Mutating a minibinder against a phage tail fibre protein

Our target is a protein from Eisenbergiella that contains a phage tail fibre N-terminal domain. The site combines a helix, neighbouring strands and long loops, and the binder is a 68-residue miniprotein with two main helices.

Target sequence: MEEKMYYSIVTNIGEQLMTQAIAEGKKVNITEIAVGDGRGEYYKPDASQTALKNELWRGDINSCVISPDSPNIIVIAAVIPGDVGGFTVREMGVFDADGHMVALCNTPATPKVLIRDGIVNEMSLSMEIVLVNEGVVELVIDPNVITATKSELEAAKSELYHALDNKVNIIVTHENIPVSQRQEKTFYFIVNGSSEPGNDNIKISPNMGMKIVERGN

Starting binder: SRYKFNLYAFYQIVASAQDEVEKLFKDKDGNEVKRTVIDKDGNEVEYTADEFLKAMIDNIVEDAKEQQ

Computed backbone of the complex, before any changes:
């Protein structure tokens, strides 16, 4: 008997898109995640796949961030709404803005249940992808997440330091600007959601407690 | 082991500050200059724009950690 293994892979098309993005100084923009039931069976993901075996739901991702535990892993998070269900998740795939499946995984059979014809609970999805160059993927943040681990804080700090060291402009936007329209040497954070978060969780003072001394010249 | 810290707000604050700080660290002719800054501990330090922004980033992160 063969042991069942569950893992994610970058597809052949995903690798091609990432290689092209590096050559062009662009990023791969992951925008959607889908789930399926694998046609009711365990299977090993194949890099030549362009689609799930049996897609049953698709939605926008909530976030795509670098794992705080490993700089070469990205984490894609999404939520299946409570009014969706009646199937068993055995596979997940993530897609770029043009509809290419960049990566996929198999998962242990995970039922999404509809009980008594009503809304049940939302199902949180988390997909980890190991990348050779994690900087090739567009980072997307969820403005409603109001906590962070120490590792997440340090990763964000390091990322911003890197942008400053390379004279990279930083833009945070609620609009998904097509990569072809983006300015060079600009780091874009795309914000999912319609509402702006409060700054309650970050203490803000003028210049963060610093004062620029202005001399009469 | 989680801090009350909104990463979106953090990126937003730094992005907004980047544009304004870069303007403040230029002279009337548009040349980049260092400025004398009194840091949060009261010390006078000369910073470039990038050094000031990094210090600001450091202060934001440290304030978040101190709330624990």
């Amino acid at each position: 008997m063969e042991e069942k293994m569950y893992y994610s892979i970058v597809t052949n098309i995903g690798e091609q898109l990432m290689t092209q993005a590096i050559a062009e100084g662009k990023k791969v923009n992951i925008t959607e995640i889908a789930v399926g039931d694998g046609r009711g069976e365990y299977y090993k993901p194949d890099a030549s796949q362009t689609a799930l075996k049996n897609e049953l739901w698709r939605g926008d991702i909530n976030s795509c961030v670098i794992s705080p535990d490993s700089p070469n892993i990205i984490v894609i998070a999404a939520v299946i709404p409570g009014d969706v269900g009646g199937f068993t998740v055995r596979e997940m795939g993530v897609f770029d803005a043009d509809g290419h499946m960049v990566a996929l995984c198999n998962t242990p059979a995970t039922p999404k249940v509809l009980i008594r014809d009503g809304i049940v609970n939302e199902m949180s999805l988390s997909m980890e992808i190991v990348l050779v160059n994690e900087g090739v993927v567009e980072l997307v943040i969820d403005p409603n997440v109001i906590t962070a681990t120490k590792s997440e804080l340090e990763a964000a700090k390091s990322e911003l330091y890197h942008a400053l060291d390379n004279k990279v402009n930083i833009i945070v936007t609620h609009e998904n600007i097509p990569v072809s329209q983006r300015q060079e040497k600009t780091f874009y954070f795309i914000v999912n959601g319609s509402s702006e978060p409060g700054n309650d969780n970050i203490k803000i003072s003028p210049n963060m407690g610093m004062k620029i001394v202005e001399r009469g010249n | 082991s989680r801090y009350k810290f909104n990463l979106y707000a953090f990126y937003q604050i730094v992005a907004s500050a980047q544009d304004e700080v870069e303007k403040l660290f230029k002279d009337k002719d548009g040349n980049e200059v260092k400025r004398t800054v009194i840091d949060k501990d009261g010390n006078e330090v000369e910073y470039t724009a990038d050094e000031f922004l990094k210090a600001m980033i450091d202060n934001i992160v440290e304030d978040a950690k101190e709330q624990q």

Nothing here is measured: a prediction model supplies the structures and scores each interface. Each variant is built on the best design so far, the incumbent, and compared with it. Mutations are always in the binder, and every residue I number above 68 is the target's.

We begin with Tyr3 to Ile plus Asp39 to Val, and predicted affinity falls. Tyr3, in the binder's opening loop, hydrogen bonds backbone to backbone with Ala148 and rests on Thr149, Lys150 and Leu153, whereas Asp39, on a strand, only grazes the target. The variant has no reliable pose, so we cannot apportion blame.

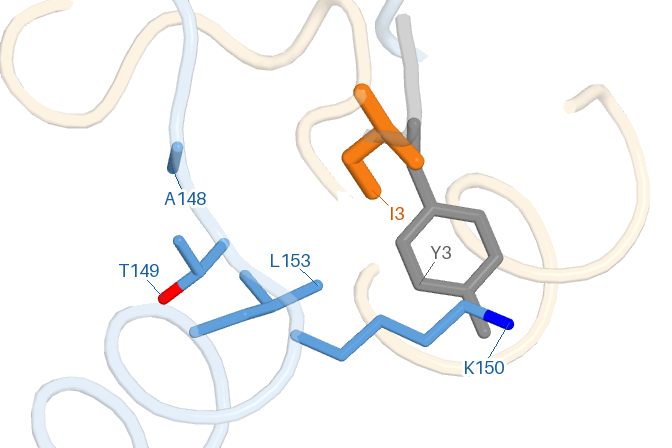
Tyr3 to Ile near Ala148, Lys150 and Leu153, with the old side chain gray, the new one orange and target residues blue. Only one of the repeated predictions is pictured each time, with dashes for its possible hydrogen bonds; the text counts only contacts that most of the models share.

With Tyr11 to Met, computed binding goes down sharply. This first-helix tyrosine lies against Ile141, Ala156, Leu160 and Phe189 and hydrogen bonds to Glu159. The model cannot place the variant with confidence, but methionine offers neither ring nor hydroxyl, which plausibly matters in a greasy pocket with a polar rim.

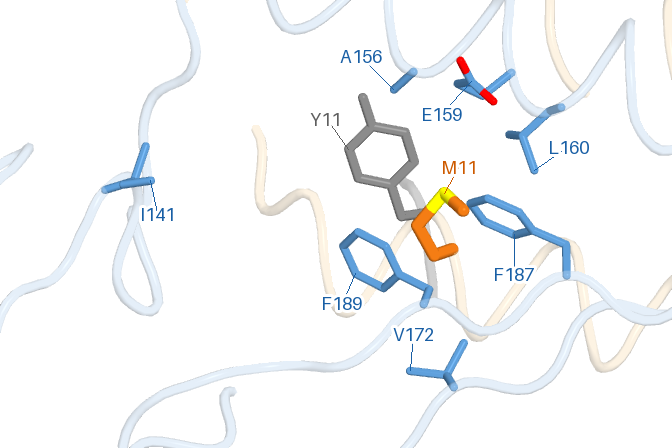
Tyr11 to Met among Ile141, Ala156, Glu159, Leu160 and Phe189.

Asp50 to His is inferior by the score. The aspartate, in the second helix, forms a salt bridge with Lys167. Histidine gives up the charge and adds a bulky ring, though without a trustworthy pose the cause stays open.

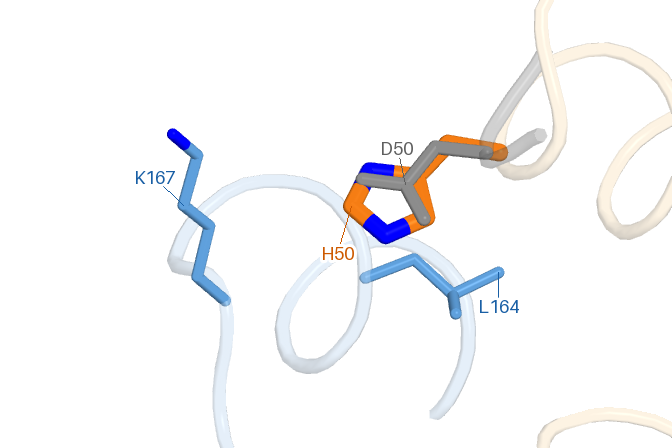
Asp50 to His beside Leu164 and Lys167.

Now take Asp50 to Ser with Lys54 to Arg: predicted affinity falls steeply. Serine cannot make the salt bridge to Lys167, while arginine keeps the charge that Lys54, a helical turn away, presents to Asp165. No dependable pose emerges, and the starting design remains the incumbent.

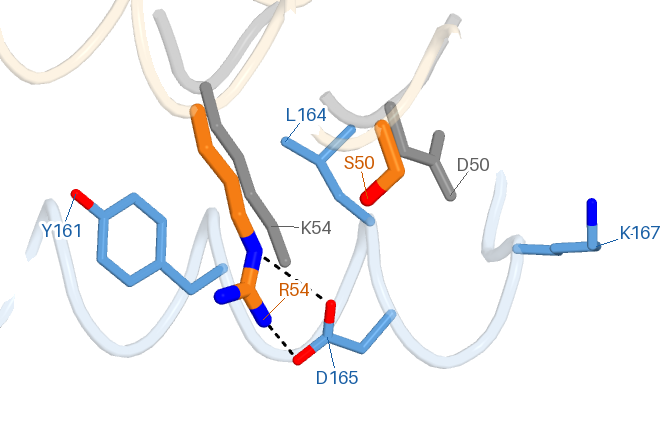
Lys54 to Arg and Asp50 to Ser, with Tyr161, Leu164, Asp165 and Lys167.

For Met56 to Tyr, predicted affinity rises. From the second helix, methionine touches Met208, and tyrosine reaches Asn207 as well. Its broad ring probably covers this target loop better, although the binder's opening loop also shifts, gaining hydrogen bonds to Asn201. Tyr56 is carried forward.

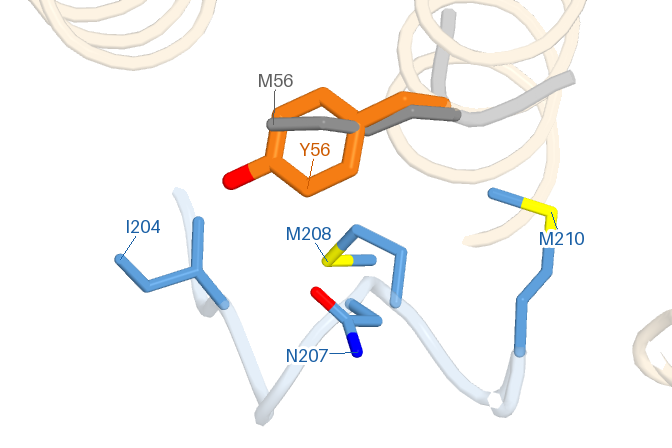
Met56 to Tyr near Asn207 and Met208.

Pairing Arg2 to Lys with Phe5 to Ile sends computed binding down. In the opening loop, Arg2 makes salt bridges with Glu122 and Glu152 and hydrogen bonds to Ser124 and Thr147, all of which lysine loses. Isoleucine retains Phe5's contacts with Leu153 and Ile202, but lets go of Ala148 and Asn201. Either mutation could contribute.

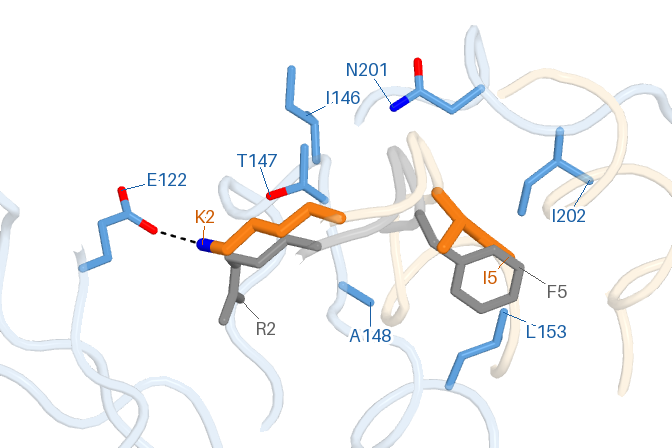
Arg2 to Lys and Phe5 to Ile, with Glu122, Thr147, Ala148, Leu153 and Ile202.

Lys4 to Gln together with Asp50 to Thr is superior by the score. Loop position 4 merely brushes the target in both forms. Thr50 trades the Lys167 salt bridge for contact with Leu164 and a hydrogen bond to its backbone, while the binder's Glu32 takes up Lys167. Threonine's methyl group, which serine lacks, may suit the leucine, but neither mutation is tested alone. Both join the incumbent.

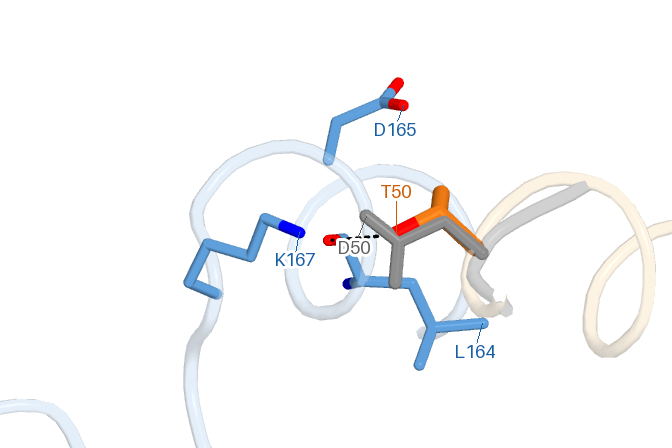
Asp50 to Thr beside Leu164, Asp165 and Lys167.

When we combine Ile13 to Ala with Lys54 to Arg, computed binding goes up. In the first helix, alanine still touches Ile204 but no longer reaches Ile202. Arginine meets Tyr161 and pairs with Asp165, just as lysine does. These contacts do not explain the gain, though Arg54 is evidently acceptable in this setting. We keep both.

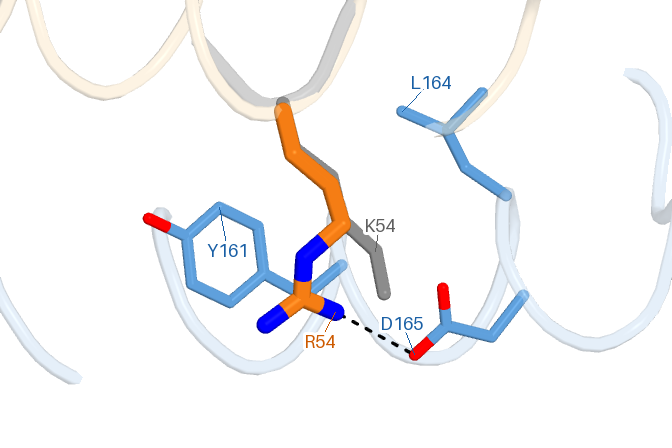
Lys54 to Arg with Tyr161, Leu164 and Asp165.

Phe25 to Val plus Ile60 to Val is far inferior by the score. Phe25, in the first helix, leans on Ile212, and Ile60, in the second, sits against Ile204 and Met208. Shrinking both may leave hydrophobic gaps, but the pose is too uncertain to tell.

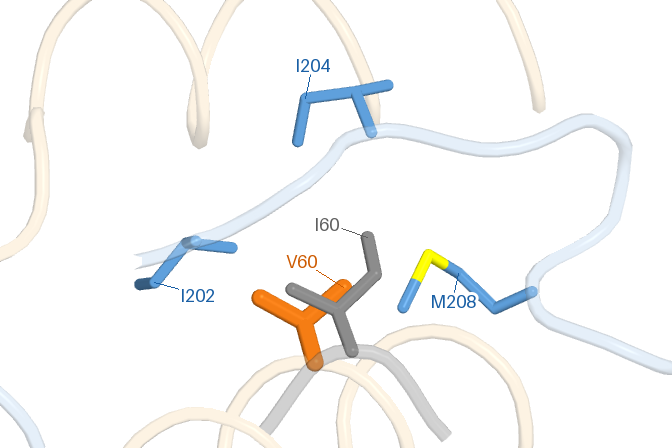
Ile60 to Val near Ile202, Ile204 and Met208.

Predicted affinity falls with Ala13 to Ser. Both side chains touch Ile204, so the likely cost is chemical: a hydroxyl faces a hydrocarbon surface, and serine is also a poorer helix former. Alanine stays.

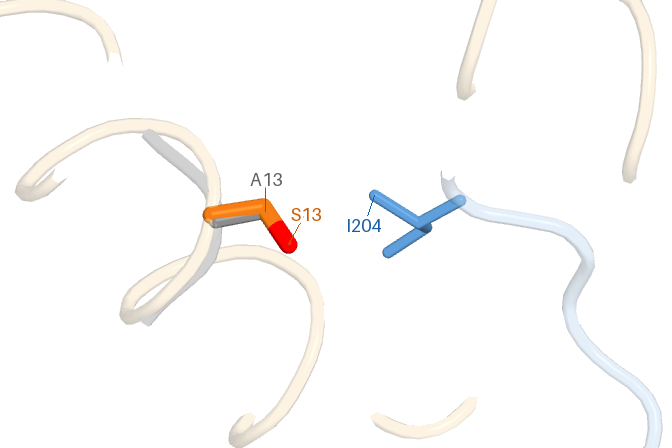
Ala13 to Ser beside Ile204.

Thr36 to Asp with Asp58 to Pro takes computed binding a long way down. Thr36 pairs its strand backbone with Val213, and Asp58 engages Lys157 and Tyr161 from the second helix. There is no convincing pose to inspect, but aspartate is a poor strand former and proline disrupts helices, so both are suspects.

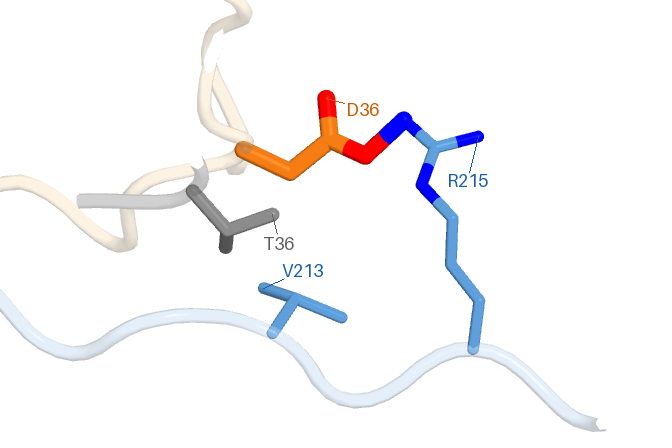
Thr36 to Asp with Val213 and Arg215.

On changing Lys40 to Tyr, we see predicted affinity fall greatly. The loop lysine touches Gly209, and tyrosine adds Met210 and a hydrogen bond to the Met208 backbone. Elsewhere, however, Arg2 loses hydrogen bonds to Ser124 and Thr147, and Phe5 loses one to Thr147. Those distant losses may outweigh the local gain.

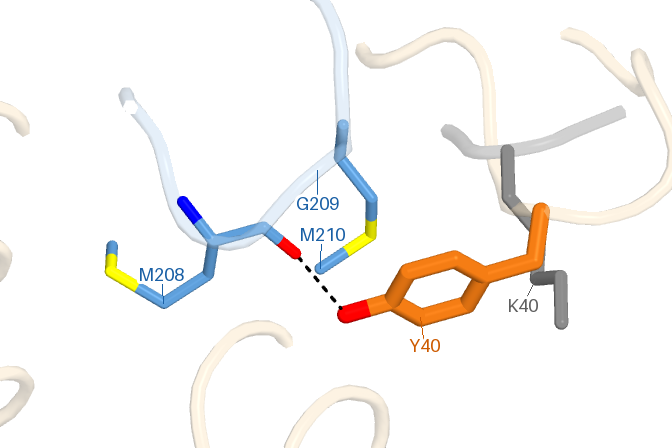
Lys40 to Tyr along Met208, Gly209 and Met210.

By the score, Lys65 to Pro is greatly inferior. Near the end of the second helix, lysine lies on Leu153 and forms a salt bridge with Glu154. Proline does neither and only skims Asn201. It removes the charge and probably distorts the helix too.

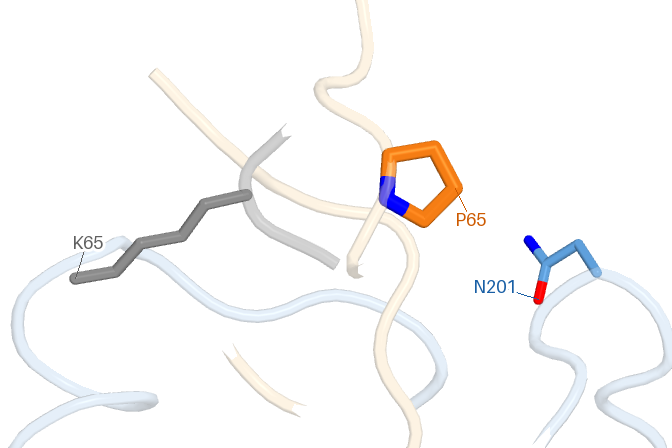
Lys65 to Pro near Asn201, with the old binder laid onto the new pose.

Computed binding goes down heavily for Ile60 to Gln. Glutamine touches the same Ile204 and Met208, but presents a polar amide to two nonpolar side chains. The binder's Phe5 and Val61 also slip off Ile202 and Leu153, respectively. Taken with the valine variant, this suggests a need for a full-sized hydrophobic residue.

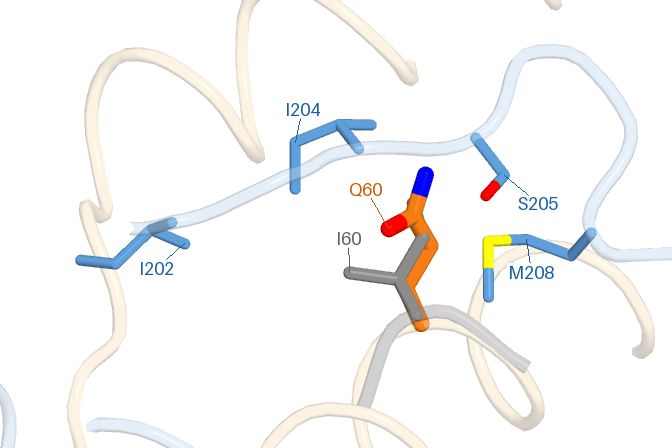
Ile60 to Gln among Ile202, Ile204, Ser205 and Met208.

Here is Arg2 to Lys on its own, and predicted affinity falls by a wide margin. Lysine still lies along Thr147, Ala148 and Thr149, but loses the hydrogen bonds to Ser124 and Thr147 and the salt bridge with Glu152. The charge is unchanged, so arginine's flat guanidinium group, able to serve several partners at once, appears to be what counts.

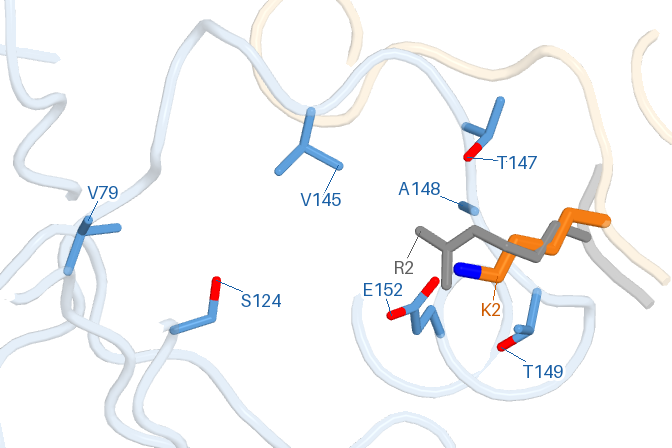
Arg2 to Lys with Ser124, Thr147, Ala148, Thr149 and Glu152.

Ala9 to Leu makes computed binding go up. From the first helix, alanine touches Ile202, and leucine extends to Asp200 as well. The binder's Tyr8 and Tyr11 regain Pro197 and Ile141, respectively, though Phe5 and Phe10 shed some contacts. The longer side chain probably fills space against the target loop, and this becomes the incumbent.

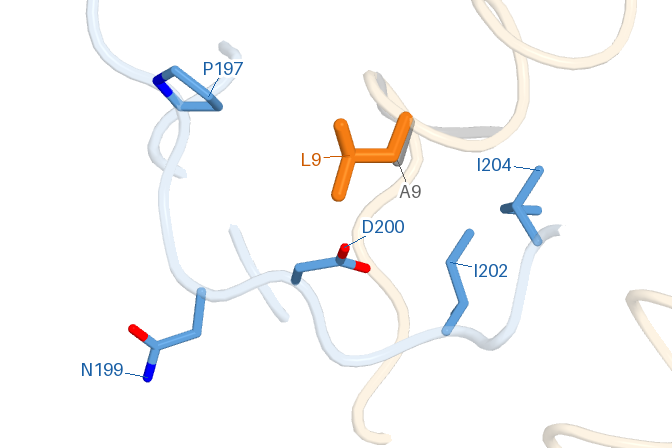
Ala9 to Leu near Pro197, Asp200, Ile202 and Ile204.

With Tyr3 to Arg and Glu32 to Gln, the variant is much inferior by the score. Arg3 leaves Ala148, Lys150 and Leu153 for Asn201, and neighbouring Arg2 loses its hydrogen bonds to Ser124 and Thr147. Neutral Gln32, in another loop, gives up the Lys167 salt bridge and finds no stable partner. Both positions lose something, and we cannot separate their effects.

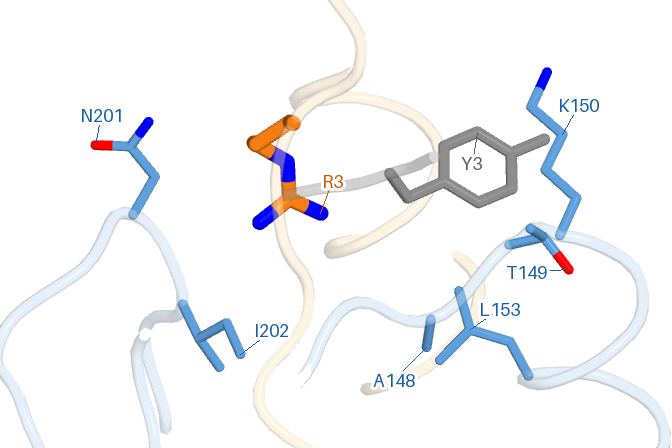
Tyr3 to Arg with Ala148, Lys150, Leu153 and Asn201.

The best design overall therefore carries Lys4 to Gln, Ala9 to Leu, Ile13 to Ala, Asp50 to Thr, Lys54 to Arg and Met56 to Tyr. Its predicted affinity is far above that of the start, and its interface is modelled with confidence.

Final binder: SRYQFNLYLFYQAVASAQDEVEKLFKDKDGNEVKRTVIDKDGNEVEYTATEFLRAYIDNIVEDAKEQQ

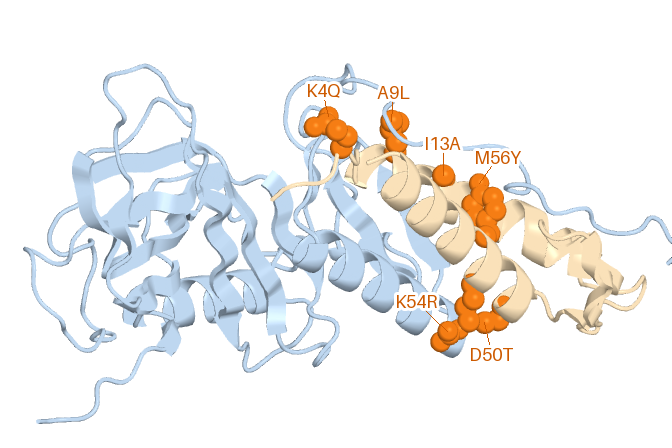
The whole final complex, with the target pale blue, the binder pale orange and side chains that differ from the start as orange spheres.

So what does this target want from a binder? The predictions favor arginine at position 2, linking Ser124, Thr147 and Glu152, and tyrosine at 11, between a hydrophobic pocket and Glu159. They favor nonpolar cover for the target loop from Asp200 to Met208: leucine at 9, tyrosine at 56, isoleucine at 60 and a small alanine at 13. Evidence from paired mutations, which is less direct, supports aromatics at 3, 5 and 25 and threonine at 50.

Around that core, the preferred model matches charges, with Glu32 on Lys167, Arg54 on Asp165 and Lys65 on Glu154, and pairs the backbone at positions 36 and 38 with Val213 and Lys211. The predictions argue against lysine at 2, methionine at 11, polar groups at 13 or 60, tyrosine at 40 and proline in the second helix.